A protein surface that mixes aromatic rings with charged side chains poses a double problem: a binder must shield the oily groups from water while leaving each charge either solvated or paired. The site here is such a surface, on a bacterial putative SnoaL-like aldol condensation-catalyzing enzyme.

Target sequence: MKKAGFTFSFILLFAFNSFSQDQKAMLFSKDPQLAKNKKLVYDFWREVLEGGHLDLASKYLLPTYIQHNPNVPTGRQGFIDFFSKFAKPRVISATIKENLISIVAEGDLVVLSFKEEHPDPKAPGKKYTTTSFDMLRIENNKIAEHWDSALKE

Starting design, an 88-residue minibinder: MRDLEELSKEEVEKLAEEIIEEARKIEDAEEAMKYAIDELRRILKFTREDRKIFREFKIYLKYYPRFGFDLEDFFENLLSALLERAER

Computed backbone of the complex, before any changes:
Amino acid sequence: MKKAGFTFSFILLFAFNSFSQDQKAMLFSKDPQLAKNKKLVYDFWREVLEGGHLDLASKYLLPTYIQHNPNVPTGRQGFIDFFSKFAKPRVISATIKENLISIVAEGDLVVLSFKEEHPDPKAPGKKYTTTSFDMLRIENNKIAEHWDSALKE
Amino acid sequence: MRDLEELSKEEVEKLAEEIIEEARKIEDAEEAMKYAIDELRRILKFTREDRKIFREFKIYLKYYPRFGFDLEDFFENLLSALLERAER
Repeated sequence: MKKAGFTFSFILLFAFNSFSQDQKAMLFSKDPQLAKNKKLVYDFWREVLEGGHLDLASKYLLPTYIQHNPNVPTGRQGFIDFFSKFAKPRVISATIKENLISIVAEGDLVVLSFKEEHPDPKAPGKKYTTTSFDMLRIENNKIAEHWDSALKE
Repeated sequence: MRDLEELSKEEVEKLAEEIIEEARKIEDAEEAMKYAIDELRRILKFTREDRKIFREFKIYLKYYPRFGFDLEDFFENLLSALLERAER
């Protein structure tokens, strides 16, 4: 029998991952401030990013918001001006529609991770999976700063 | 390879519409957007100003699922950007 231990481990891993995908559970924290920080970021994702409601940006972003992605202007107004060319308001979903893996919070930081699927350039008709991460700093109950791993386009 | 500034507005419109029509045949939206960008890069000589424009469309592509826009919004913006460049 080939890799009986691997088969058992893979089965447990798949079941655990399926169980951990409840977005409501991801917002929990024993620390009320960390739970609040996660919810702030979660609602920003749903309402402003996915929902396209840039008029709500001031609810979530400090005026002095710092953007570290080299392709996106810094500042709250810079964020609004940049995305105003693209965003279209939509009905806000109760959950994040992107394939969210986790939200974690510690200190003044919140990190989201997402599973992504992309067309495989070396295997036509097939896709590969990868992961993306976003880190946000909270200050005065608003988003003060954002990082991701984007390279300059 | 042709310089965008050497094309008439009508030539640019026809070129863009042909690319968009072929891109619409692609079922996956990310692949369709990538196809359109790649075809433009293959047949047009880009100036530094043109590169700034296409950076925005590459950011579109990277953030497509996140920012509440669809494939038709991408195509409309692409066509408008090309026509604006051709109006010199």

Every structure and binding effect described here is computed rather than measured. Each trial makes one or two swaps in the template, the best design so far.

## Trial 1: K58H

Binder K58, in helix 3, only grazes target E153. Is K58H likely to gain or lose affinity?

Result: Likely neither; predicted affinity holds, and the template stays. Histidine grazes E153 too, suggesting that this position contributes little.

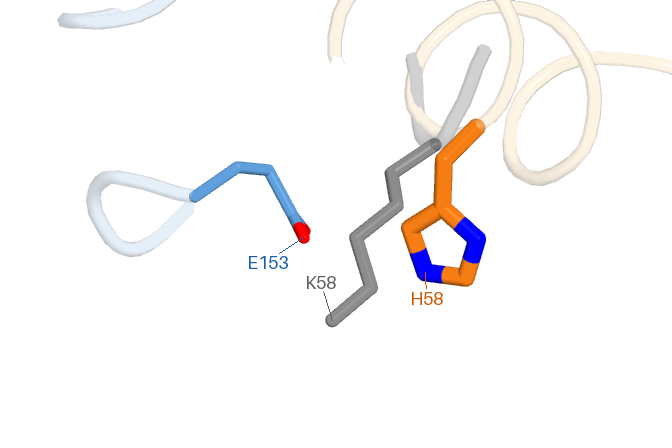
K58H beside target E153, with the old side chain gray, the new one orange and target residues blue. Here and below, any dashes link polar atoms that lie close in one sampled model; the discussion ignores those that don't recur across predictions.

## Trial 2: R55K and R66H

In helix 3, binder R55 rests against target E153. R66 contacts target W45 and L49, forms salt bridges with E98 and D134, and shares a backbone hydrogen bond with E50. Will R55K with R66H engage the target more strongly?

Result: No, about as strongly in the prediction, so neither is kept. K55 lets go of E153. H66 loses the salt bridges but keeps the backbone bond, hydrogen-bonds to E98 and lies against W45 and F114, which may compensate.

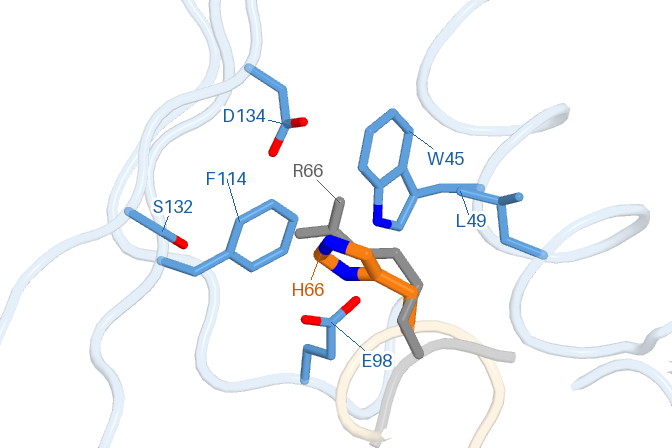
R66H among target W45, L49, E98, F114 and D134.

## Trial 3: D28A and F69E

In the binder's loops, D28 pairs with target K127, and F69 brushes target F86 and R90. How does the D28A, F69E variant bind compared with the template?

Result: It is predicted to bind more weakly, and no reliable bound arrangement emerges. Losing a salt bridge or placing a charge near the F86 ring could be responsible.

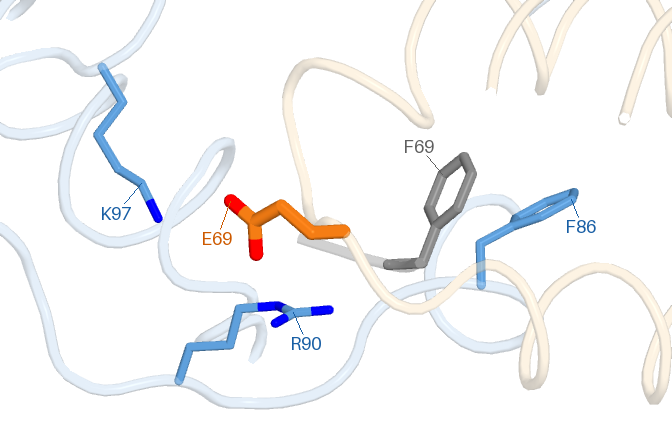
F69E overlaid on the template's pose, near target F86, R90 and K97.

## Trial 4: Y63N and D70W

Binder Y63, in helix 3, hydrogen-bonds to target N69, while loop residue D70 just reaches target R90. What do Y63N and D70W do to binding?

Result: They impair predicted binding and leave the binder's placement uncertain. Asparagine may be too short to reach N69, or tryptophan too bulky for the loop.

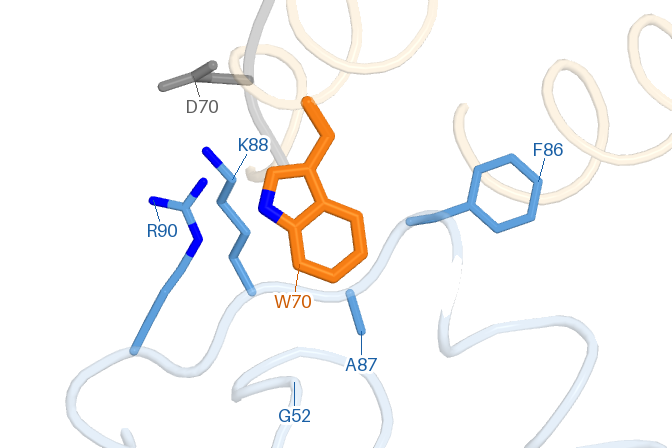
D70W overlaid on the template's pose, near target F86, K88 and R90.

## Trial 5: Y60L

Binder Y60, in helix 3, leans on target F86. Is Y60L likely to raise or lower affinity?

Result: Neither; computed affinity is about the same, and tyrosine stays. Leucine also meets F86, so this contact apparently does not require an aromatic ring.

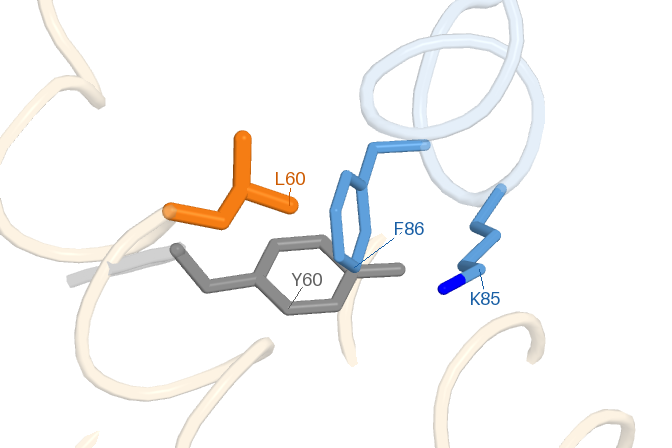
Y60L beside target K85 and F86.

## Trial 6: E31Q and F67H

Binder E31, in helix 2, touches target P119, and F67, in helix 3, sits against target L49 and F83. Will E31Q with F67H strengthen the binder's hold?

Result: No, the predicted hold is weaker, with no dependable pose. Polar histidine is plausibly a poor partner for two hydrophobic side chains, though E31Q may share the blame.

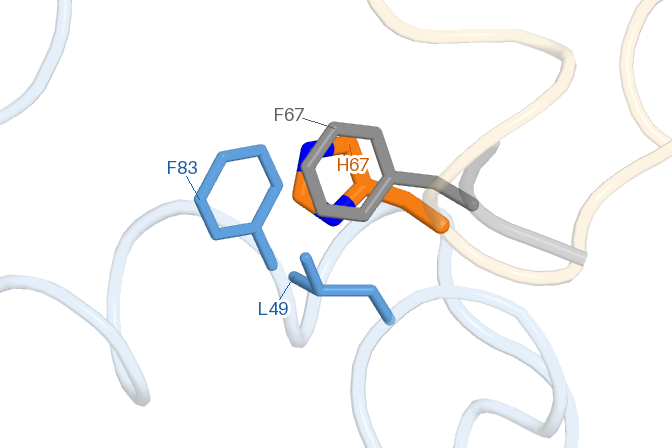
F67H beside target L49 and F83.

## Trial 7: Y60I and R66N

Binder Y60 contacts target F86, while R66 reaches target W45, L49, E50, E98 and D134. How does binding with Y60I and R66N compare with the template's?

Result: It is modelled as much the same, and the template stands. N66 touches E50 and E98 without salt bridges. I60 spreads across F82, F83 and F86, and binder Y64 picks up target L49 and F83, so added hydrophobic contact may offset the lost charge pairs.

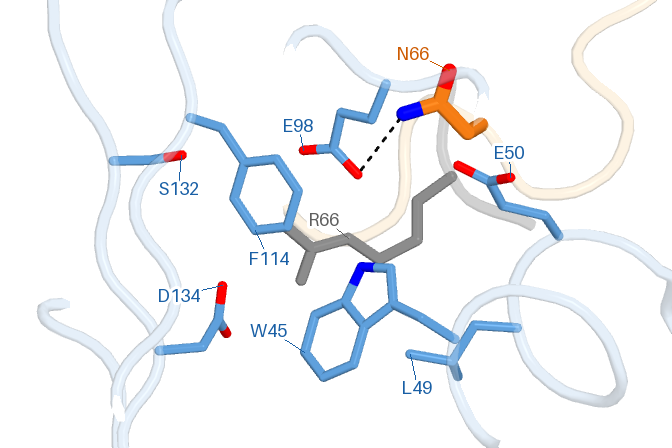
R66N among target W45, L49, E50, E98 and D134.

## Trial 8: F67L and F69Y

Binder F67 lies against target L49 and F83, and F69 skims target F86 and R90. What effect do F67L and F69Y have on binding?

Result: They enhance predicted binding, and both enter the template. L67 keeps the hydrophobic contacts and adds a backbone hydrogen bond to R90, while Y69 settles against F86, A87 and R90. Binder Y60 gains target F82 and K85, although D28 loses its salt bridge. A better-seated loop is a likely reason, but neither swap can be credited alone.

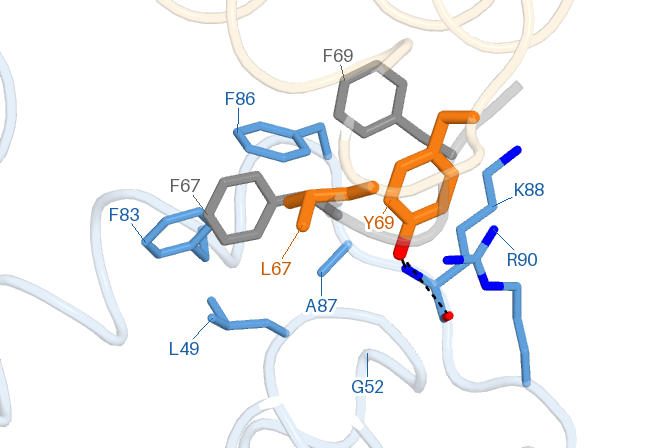
F67L and F69Y with target L49, F83, F86, A87 and R90.

## Trial 9: K62A and Y69V

In the new template, binder K62 in helix 3 forms a salt bridge with target E153, and Y69 covers target F86, A87 and R90. Are K62A and Y69V likely to gain or lose affinity?

Result: A large loss is predicted. A62 makes no lasting contact, and V69 scarcely reaches F86 and R90. Removing both a charge pair and a broad ring probably explains the drop.

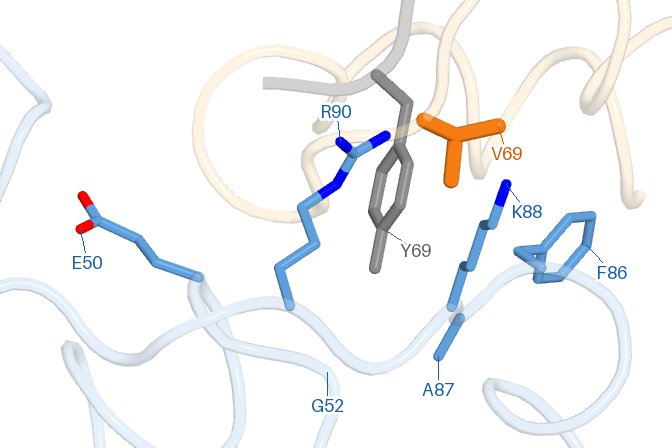
Y69V near target F86, A87 and R90.

## Trial 10: K62Y and Y69L

Binder K62 again starts paired with target E153, and Y69 against target F86, A87 and R90. Will K62Y with Y69L engage the target more strongly?

Result: No, far less strongly by prediction, with no trustworthy pose to inspect. Tyrosine cannot supply lysine's charge, and leucine lacks a flat ring and hydroxyl; either may matter.

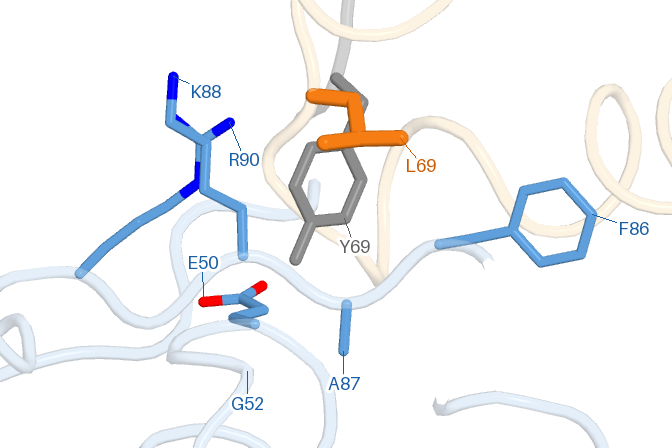
Y69L near target F86, A87 and R90.

## Trial 11: I59F and Y69D

Binder I59, in helix 3, meets target N71, F82 and E153, and Y69 rests on target F86, A87 and R90. How does the I59F, Y69D variant compare with the template?

Result: It is expected to bind more weakly. The binder shifts, F59 adds target V72, and D69 forms a salt bridge with R90. These gains seem not to repay the loss of the tyrosine ring and of the contacts that binder Y60 and Y63 make with target F82.

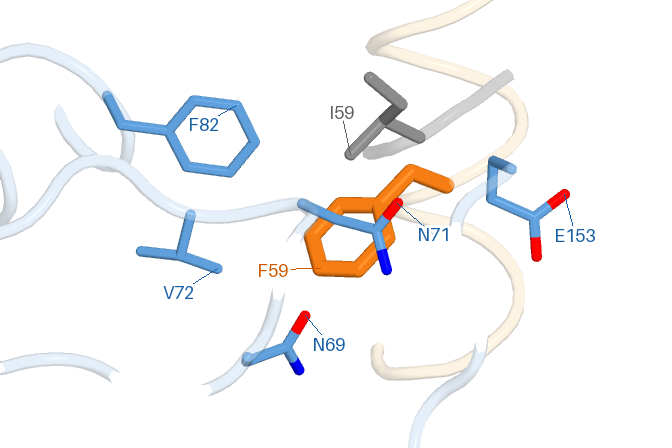
I59F among target N71, V72, F82 and E153.

## Trial 12: Y60N and R66Q

Binder Y60 now spans target F82, K85 and F86, while R66 pairs with target E98 and D134. What do Y60N and R66Q do to binding?

Result: They greatly impair computed binding, and the pose is unresolved. Since the earlier template tolerates other residues at 66 and hydrophobic ones at 60, polar N60 is the likelier cause, though it is not tested alone.

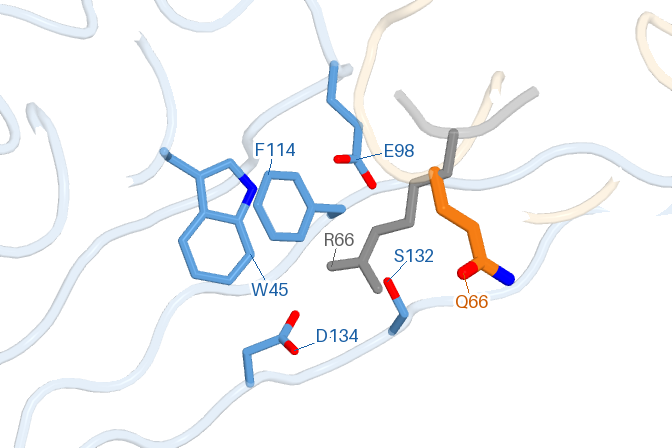
R66Q among target W45, E98, F114 and D134.

## Trial 13: Y60L and G68E

Binder Y60 contacts target F82, K85 and F86, and the backbone of loop residue G68 hydrogen-bonds to target R90. Is affinity likely to rise or fall with Y60L and G68E?

Result: It is predicted to fall steeply. E68 forms salt bridges with target R90 and K97, but the binder moves, L60 retains only F86, and binder Y63 leaves target F82 and F86. Y60L alone is neutral in the earlier template, so the loop may need glycine's backbone freedom.

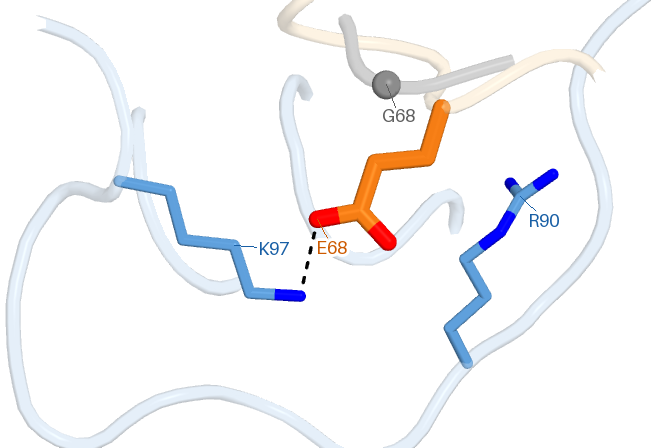
G68E beside target R90 and K97.

## Trial 14: Y64A

Binder Y64, in helix 3, presses against target F86. Will Y64A let the binder engage the target more strongly?

Result: Yes, far more strongly in the prediction, and the swap joins the template. A64 still touches F86, while binder Y69 gains hydrogen bonds to the target backbone at E50 and G52. Removing a bulky ring may relieve crowding and let the neighboring loop fit more closely.

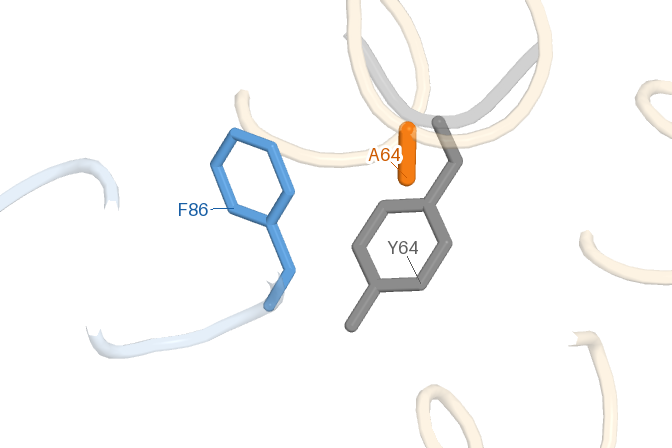
Y64A beside target F86.

## Trial 15: L61A and D73W

Binder L61, in helix 3, has no persistent target contact, and D73, in helix 4, forms a salt bridge with target K88. How does the L61A, D73W variant bind relative to the template?

Result: It is predicted to bind more tightly, and both swaps are kept. W73 gives up the salt bridge but still lies against K88 and hydrogen-bonds to the backbone of target F86. Tryptophan suits both roles, offering a broad face and an NH donor. A61 stays off the target, so contacts cannot explain any part it plays.

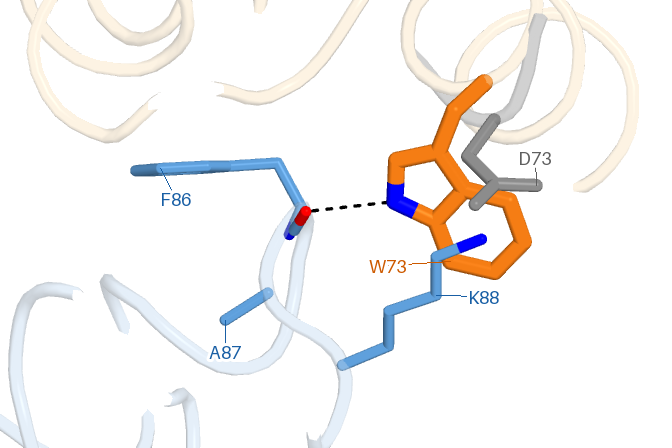
D73W beside target F86, A87 and K88.

## What this target wants

The best design comes from trial 15 and carries L61A, Y64A, F67L, F69Y and D73W. It is predicted to bind far better than the start, and its interface is modelled with confidence.

Final sequence: MRDLEELSKEEVEKLAEEIIEEARKIEDAEEAMKYAIDELRRILKFTREDRKIFREFKIYAKYAPRLGYDLEWFFENLLSALLERAER

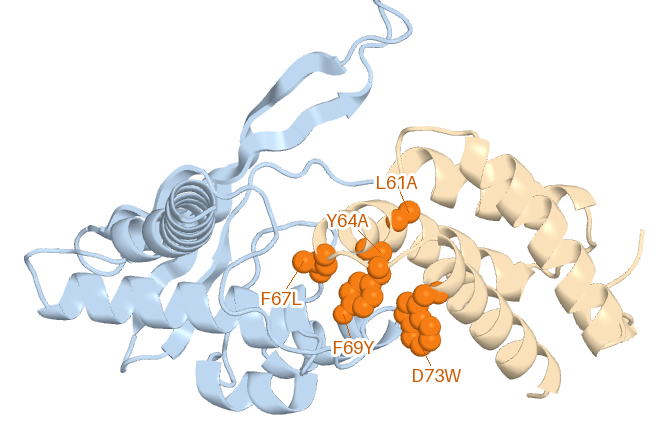
The final complex, with the target pale blue, the binder pale orange and side chains that differ from the start as orange spheres.

The predictions favor a helix that covers target L49, F82, F83 and F86 with hydrophobic side chains at binder positions 59, 60, 63 and 67, with Y63 also hydrogen-bonding to target N69. Position 64 does best small: alanine there is the only gain traced to a single swap. Beyond the helix, they favor glycine at 68, tyrosine at 69 and, alongside A61, tryptophan at 73, together engaging the target from F86 to R90.

Salt bridges surround this core, linking binder E27 to target K127, K62 to E153, and R66 to E98 and D134. Position 66 appears adaptable, accepting histidine or asparagine in paired swaps on the starting design.

The predictions argue against small polar residues at 60 or 63, histidine at 67, glutamate at 68, removing the charge at 62 and removing the ring at 69, although each warning rests on paired swaps. They also disfavor new salt bridges to target R90 that come at the expense of packing against the target's phenylalanines.